Student: The target is the molybdopterin synthase sulfur carrier subunit from the Terrabacteria group: MTNVKVIFFGQLRTFTGTRERTISLEDSADLSHLISRLNEEYDNFEAQINSIKGLRILVNGREYELTGGLNTPLYEGDTVVFLPPVFGG

The starting binder is an antibody Fv, numbered sequentially along each chain: VH: QVQLQQSGAELARPGASVKLSCKASGYTFTDHQMQWLKQRPGQGLEWIGAIVPKAGYTKFTQKFKDKATLTADKSSTTAYMQLSSLASEDSAVYYCARLALKGGVIDYWGQGTTLTVSS VL: QAVVTQESALTTSPGETVTLTCRSSTGAVTRFTGPNWVQEKPDHLFTGLIGGTNIRAPGVPARFSGSLIGDKAALIITGAQTEDEAIYFCALEYDSVWVFGGGTKLTVL

Modelled complex:
Amino acid sequence: MTNVKVIFFGQLRTFTGTRERTISLEDSADLSHLISRLNEEYDNFEAQINSIKGLRILVNGREYELTGGLNTPLYEGDTVVFLPPVFGG
Amino acid sequence: QVQLQQSGAELARPGASVKLSCKASGYTFTDHQMQWLKQRPGQGLEWIGAIVPKAGYTKFTQKFKDKATLTADKSSTTAYMQLSSLASEDSAVYYCARLALKGGVIDYWGQGTTLTVSS
Amino acid sequence: QAVVTQESALTTSPGETVTLTCRSSTGAVTRFTGPNWVQEKPDHLFTGLIGGTNIRAPGVPARFSGSLIGDKAALIITGAQTEDEAIYFCALEYDSVWVFGGGTKLTVL
């Protein structure tokens, strides 16, 4: 099992009811597996993230589209941040 | 530049095993996943699985999880796919292909290896 | 179980804009199905064009772009050229498993 920390910001923190949590994934998991797992735990999670224009997903501080896209491999202790756009107020 | 050189054509009998190779050059082998795909005439492209050479992680379509074994040799920058218990439906052209970091594009492909399984 | 569907063939002319589409049997295609586009030219010459919906691989001409249109992924060739005659495959990702469409044969006359 591979344990990753997931951090939710903005409206995703409200939607999930938490700022962060640890998700256990099977070994050899990637970002796609994590999103599917979150969709199983939080009803309509995929729809929620798809509706957020400008949502950033960071894997260990790097944009996922620079690390392999949805196929970005996840390792034990990795951190994945779901970061909606920041608004002025 | 980036090149994926696959091993030559294979002829095998039902029940046998074969090991196909994919020699990578022109990039840092351990930074990129290697994908494996199957193409039969009239069947289009079928994704078999992938290997993450850095960690040895492998992923497979359910159909191939008991058919294919993926390995990678970092020192020779070569990925391998072994196909076991060969049957006529395993006759196909097999490709290795690299996953780019930017966008996860399946960007560079090998030339293909033709496998023929016949009695 | 997902089935990815593409037009079997399209014909265009040099200079025209042509749109190839990619539909999923499981629902709308989104950025989180990771649309990937691959070009096959004669003698099994495969080249990746686009991943992550709209991210172009290095060296791919600017006339190729990707988008989401309605419930489908799209590959748009703006100002098609005769060398663009090829087969174009779409791939979508479900639970880290890639599913390829049957490919669209593009003819440029």

Where do they meet?

Tutor: The heavy chain reaches target Ser28, Asp30 and the stretch from Glu65 to Tyr75. The light chain shares Asp30, Glu65 and Asn71, and covers the helix carrying His33 and Ser36 and a largely nonpolar patch around Ile35, Ile49 and Ile57. All structures and binding effects here come from computation, not experiment.

Student: What does light T33Y/D95S do?

Tutor: Light Thr33 grazes target Leu70, while light Asp95 hydrogen-bonds to target Ser36 and, through its backbone, His33. Predicted binding is stronger, so this becomes the working design. Tyr33 still only grazes Leu70; Ser95 keeps both bonds and adds a backbone bond to target Ser32. Shedding a negative charge near target Asp30 may help, but neither substitution can be credited alone.

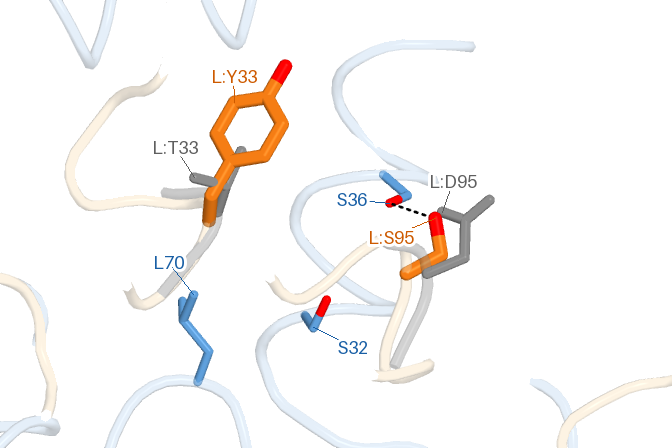
Light T33Y/D95S near target Ser32, Ser36 and Leu70, with old side chains gray, new ones orange and target residues blue. The close-ups each come from a single predicted structure, whose polar contacts are dashed; a bond that most other predictions lack is treated as absent in the text.

Student: And light G52A/I55Y?

Tutor: Light Gly52 just brushes target Glu65, and light Ile55 rests against it. The pair scores far below the working design, with no reliable pose. Both substitutions add bulk near Glu65, so crowding is plausible, though either could be responsible.

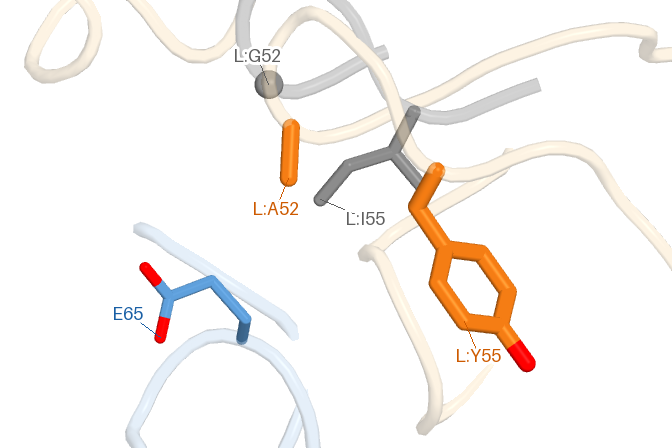
Light G52A/I55Y beside target Glu65.

Student: What about light R31K, which keeps the positive charge?

Tutor: In the working design, light Arg31 hydrogen-bonds to the backbone of target Leu55. Lysine is predicted to bind worse. It only skims target Asn50, Leu55 and Leu70, and light Trp98 loses its packing on target Asn71. Charge alone seems insufficient: arginine's reach and broad array of hydrogen-bond donors probably suit that backbone better.

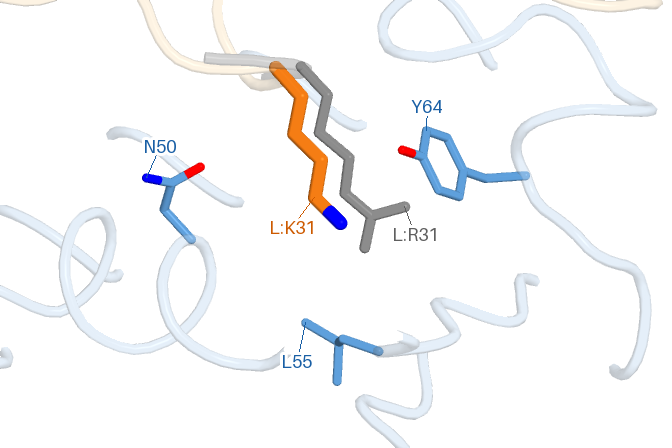
Light R31K with target Asn50, Leu55 and Tyr64.

Student: How does light R31H/G34R fare?

Tutor: It replaces the same arginine, along with light Gly34, which lightly touches target Leu70. The predicted loss is large, and the binder's placement becomes uncertain. Histidine may be too short to reach Leu55, and arginine may not fit where glycine sat; this step cannot separate the two.

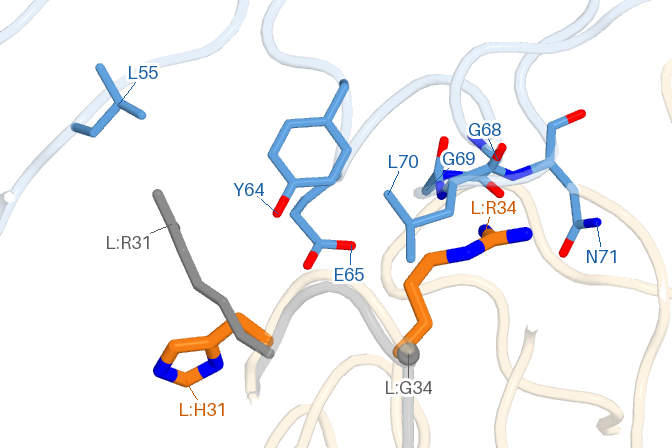
Light R31H/G34R overlaid on the earlier pose, near target Leu55, Tyr64, Glu65 and Gly68 to Asn71.

Student: What happens with heavy L101F?

Tutor: Heavy Leu101, in CDR-H3, lies against target Thr67 and forms a backbone-to-backbone hydrogen bond with Gly68. The modelled interface deteriorates sharply, leaving no trustworthy pose. Both residues are hydrophobic, so shape is the likelier issue: a rigid ring may keep the two backbones from meeting.

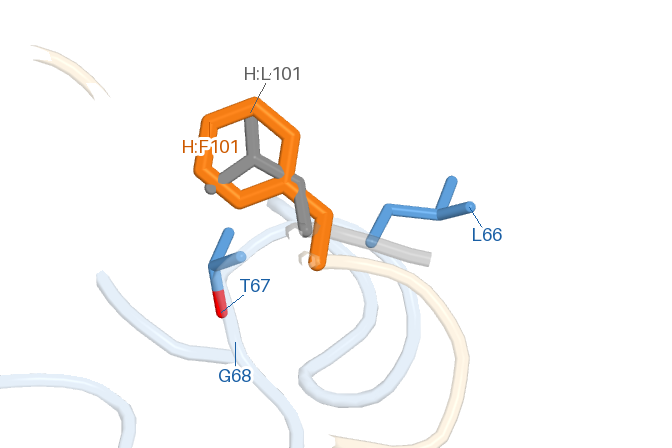
Heavy L101F with target Leu66, Thr67 and Gly68.

Student: And its neighbor, heavy K102R?

Tutor: Heavy Lys102 makes only glancing contact with target Glu65 and Leu66. Predicted binding is essentially unchanged, and lysine stays. Arginine settles against Leu66, while light Trp98 loses its packing on target Asn71. These changes may offset each other, or both may matter little.

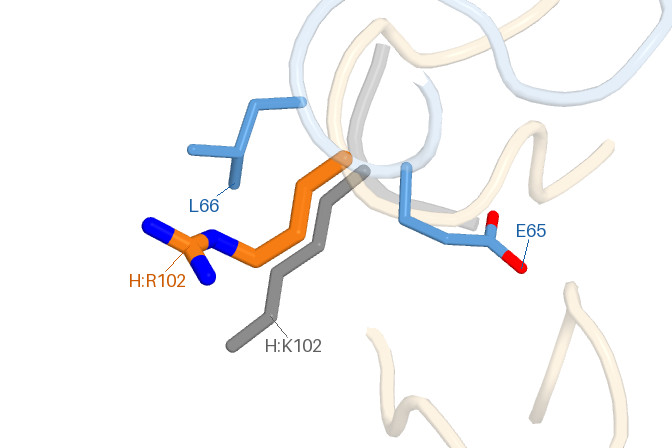
Heavy K102R beside target Glu65 and Leu66.

Student: Further along that loop, what does heavy G103H do?

Tutor: The backbone of heavy Gly103 hydrogen-bonds to that of target Glu65. With histidine, predicted binding is much weaker and no dependable pose emerges. Glycine allows close approach and backbone angles that other residues resist, and this bond may rely on either.

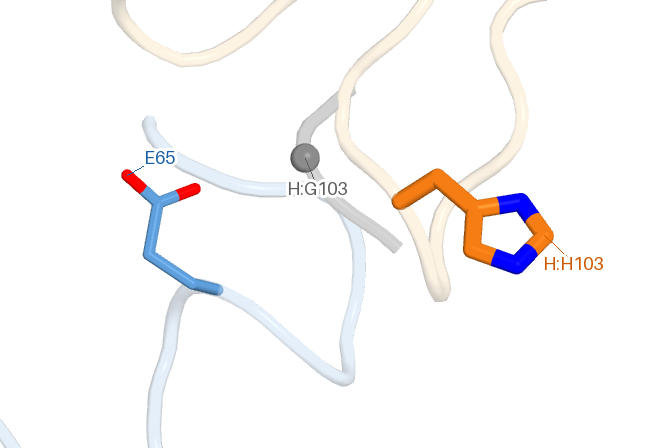
Heavy G103H overlaid on the earlier pose, beside target Glu65.

Student: What about light F32H/G52F?

Tutor: Light Phe32 nestles among target Ile35, Ile49, Asn50 and Ile57, and light Gly52 sits at the edge of target Glu65. This variant is predicted to bind far worse, and its position is unresolved. A polar histidine probably suits three isoleucines poorly, while phenylalanine at 52 may be too bulky. Both pairs that enlarge Gly52 bring large predicted losses, but neither isolates it.

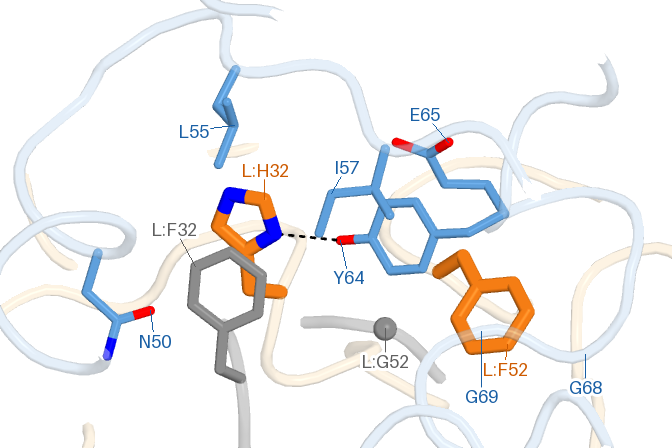
Light F32H/G52F with target Asn50, Leu55, Ile57, Tyr64, Glu65, Gly68 and Gly69.

Student: How about light T30V?

Tutor: Light Thr30 leans on target Asn50. Valine scores far below it, despite still leaning on Asn50. The contacts do not explain this. The substitution swaps a hydroxyl for a methyl, so perhaps that hydroxyl supports the loop's shape or favors a spot exposed to water.

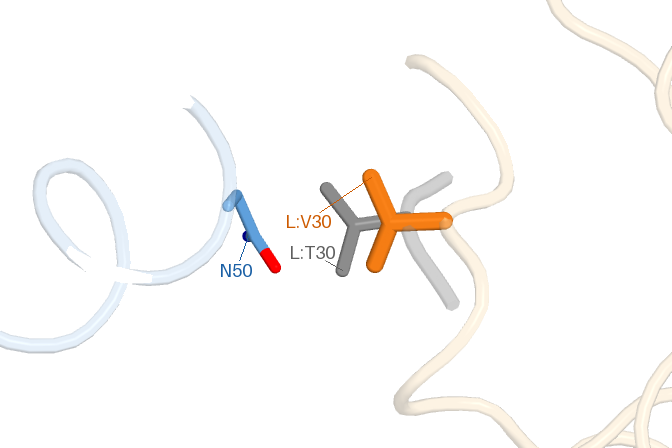
Light T30V beside target Asn50.

Student: What comes of heavy K59E with light S96N?

Tutor: Both old residues engage target Asp30, heavy Lys59 through a salt bridge and light Ser96 through a hydrogen bond. Ser96 also lies against target His33 and bonds through its backbone to Ser32. There is a large predicted loss, with no credible pose. Glutamate would face a like charge, and asparagine may disturb the serine's bonds, but this step alone cannot apportion the effect.

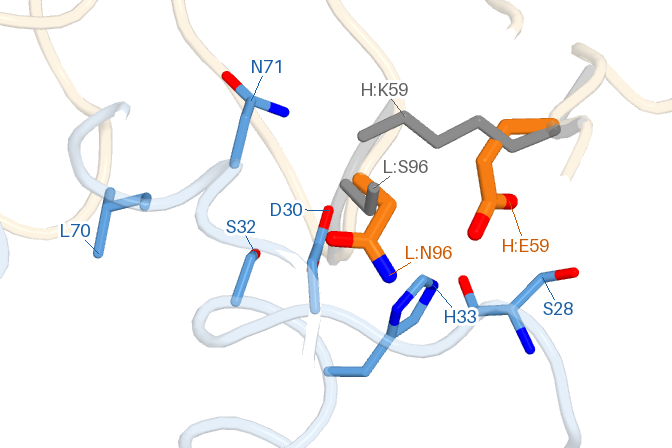
Heavy K59E and light S96N overlaid on the earlier pose, near target Ser28, Asp30, Ser32, His33, Leu70 and Asn71.

Student: And heavy G104S with light Y33H?

Tutor: Heavy Gly104 skims target Gly68 and Gly69, and light Tyr33 skims target Leu70. The modelled interface deteriorates. Yet Ser104 hydrogen-bonds to both glycine backbones, heavy Lys102 gains packing on target Leu66, and light Phe32 on Leu70, which light His33 still only grazes. The contacts leave the outcome unexplained: adding more does not guarantee stronger predicted binding.

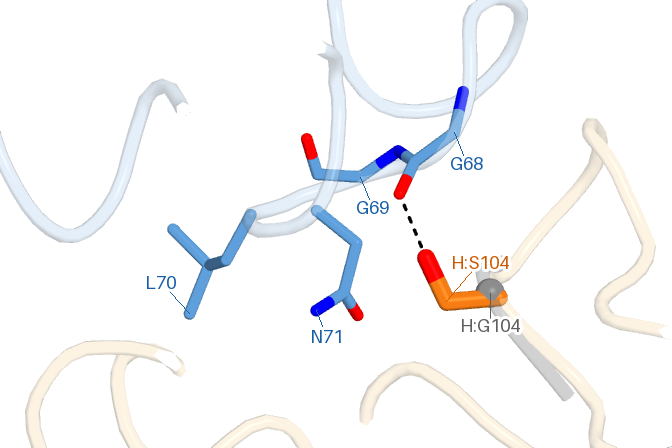
Heavy G104S with target Gly68, Gly69, Leu70 and Asn71.

Student: What does heavy V52F change?

Tutor: Heavy Val52 sits against target Pro73. Predicted binding becomes far weaker. Phenylalanine keeps that contact and light Phe32 picks up target Leu70, but heavy Ala55 comes off target Tyr75 and light Trp98 off target Asn71. The larger ring probably acts as a wedge, shifting neighboring contacts.

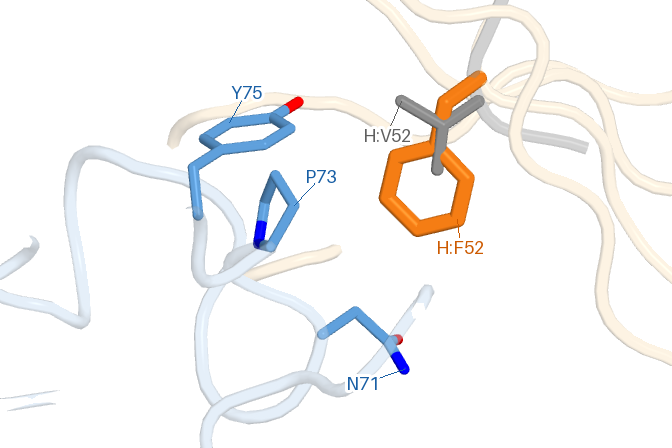
Heavy V52F with target Asn71, Pro73 and Tyr75.

Student: What about heavy T58S with light S95Q?

Tutor: Heavy Thr58 hardly reaches target Ser28. Light Ser95 hydrogen-bonds to target Ser36 and, through its backbone, Ser32 and His33. The pair is predicted to bind much worse. Ser58 has no consistent contact; Gln95 bonds to and presses on Ser36 but loses both backbone bonds. Heavy Val52 also leaves target Pro73, and light Arg31 loses its bond to target Leu55. The longer glutamine may push its loop off the helix, though Ser58 could contribute.

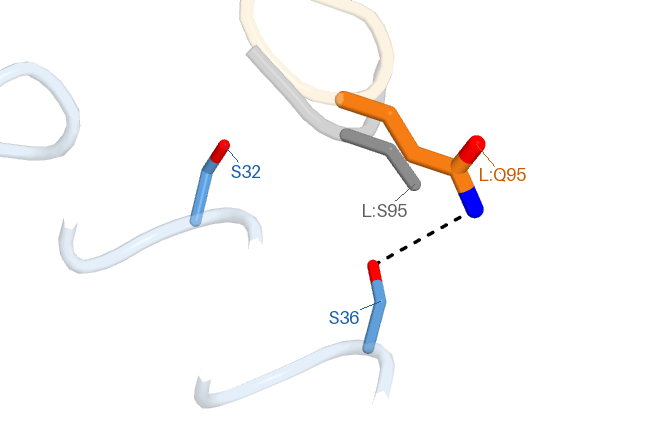
Light S95Q beside target Ser32 and Ser36.

Student: And heavy K59E by itself?

Tutor: This replaces the lysine that pairs with target Asp30, leaving light Ser96 in place. It scores far below the working design, again without a reliable pose. So this substitution suffices for a large predicted loss, presumably by turning attraction into repulsion. The effect of light S96N alone remains unknown.

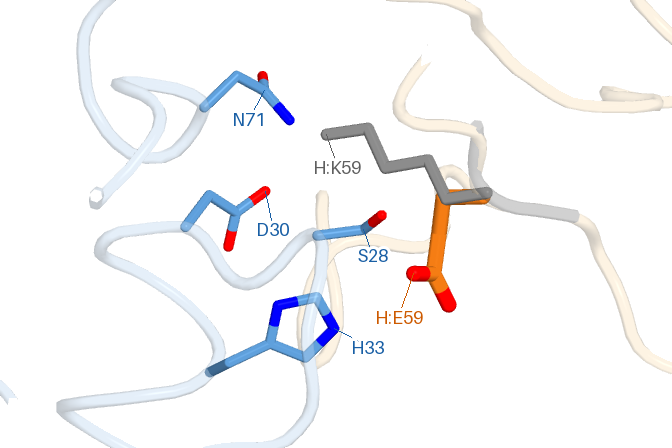
Heavy K59E overlaid on the earlier pose, near target Ser28, Asp30, His33 and Asn71.

Student: How does light E93L fare?

Tutor: Light Glu93 hydrogen-bonds to target Asn71 and lies close to the similarly charged Asp30. The modelled interface improves, and leucine joins the working design. It fits against target Ser32, Leu70 and Asn71. Light Trp98 gains a hydrogen bond to Asn71, while light Ser96 stops packing on target His33. Relieving repulsion and adding nonpolar contact probably outweigh glutamate's lost bond.

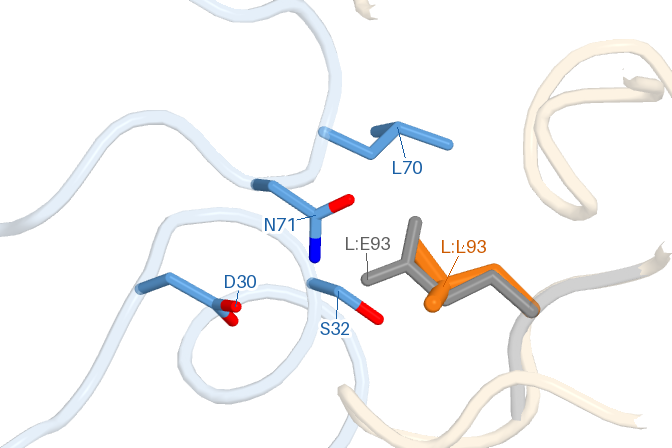
Light E93L with target Asp30, Ser32, Leu70 and Asn71.

Student: What happens with light W98T?

Tutor: Light Trp98 now both touches and hydrogen-bonds to target Asn71. Threonine scores about level with it, so tryptophan stays. Thr98 makes no lasting contact, and heavy Gln33 loses its bond to the Asn71 backbone, but heavy Tyr57 gains one to the backbone of target Leu74. That may compensate, or the tryptophan may contribute less than its contacts suggest.

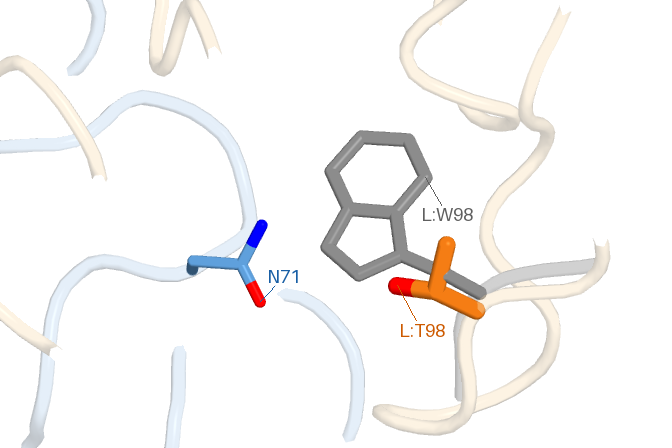
Light W98T beside target Asn71.

Student: Which design comes out best overall?

Tutor: The one carrying light T33Y/D95S/E93L. It is predicted to bind far better than the start, with a confidently modelled interface: VH: QVQLQQSGAELARPGASVKLSCKASGYTFTDHQMQWLKQRPGQGLEWIGAIVPKAGYTKFTQKFKDKATLTADKSSTTAYMQLSSLASEDSAVYYCARLALKGGVIDYWGQGTTLTVSS VL: QAVVTQESALTTSPGETVTLTCRSSTGAVTRFYGPNWVQEKPDHLFTGLIGGTNIRAPGVPARFSGSLIGDKAALIITGAQTEDEAIYFCALLYSSVWVFGGGTKLTVL

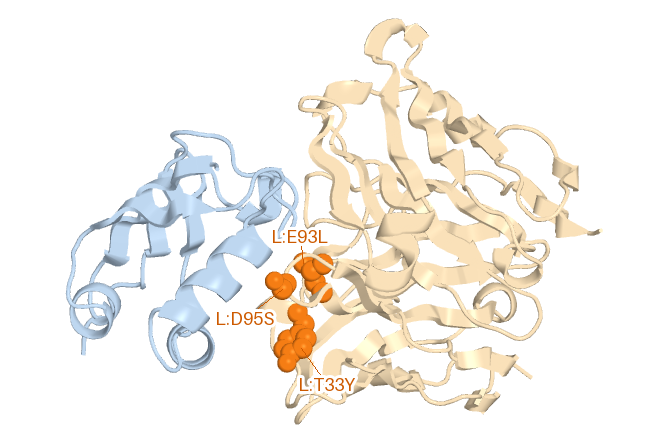
The whole final complex, with the target pale blue, the binder pale orange and the side chains that differ from the start as orange spheres.

Student: So what does this target want from a binder?

Tutor: Around target Asp30, the predictions favor a positive partner at heavy 59 and a nonpolar leucine rather than an acid at light 93. Small serines at light 95 and 96 hydrogen-bond to target Ser36 and Asp30, although neither is tested alone.

In CDR-L1, they favor threonine at light 30 and arginine at light 31, reaching the target backbone. Light Phe32 covers the isoleucine patch and looks worth keeping, on the evidence of one paired substitution.

Along target Glu65 to Gly68, they favor heavy Leu101 and Gly103, which pair backbone with backbone, and at target Pro73, the compact heavy Val52. Heavy Ala55 and Tyr57 also meet target Tyr75, but are never varied. Heavy 102 tolerates arginine, and light 98 tolerates threonine.

The predictions argue against negative charge near Asp30, bulky rings at heavy 52, 101 and 103, and, less certainly, added bulk at light 34, 52 and 95.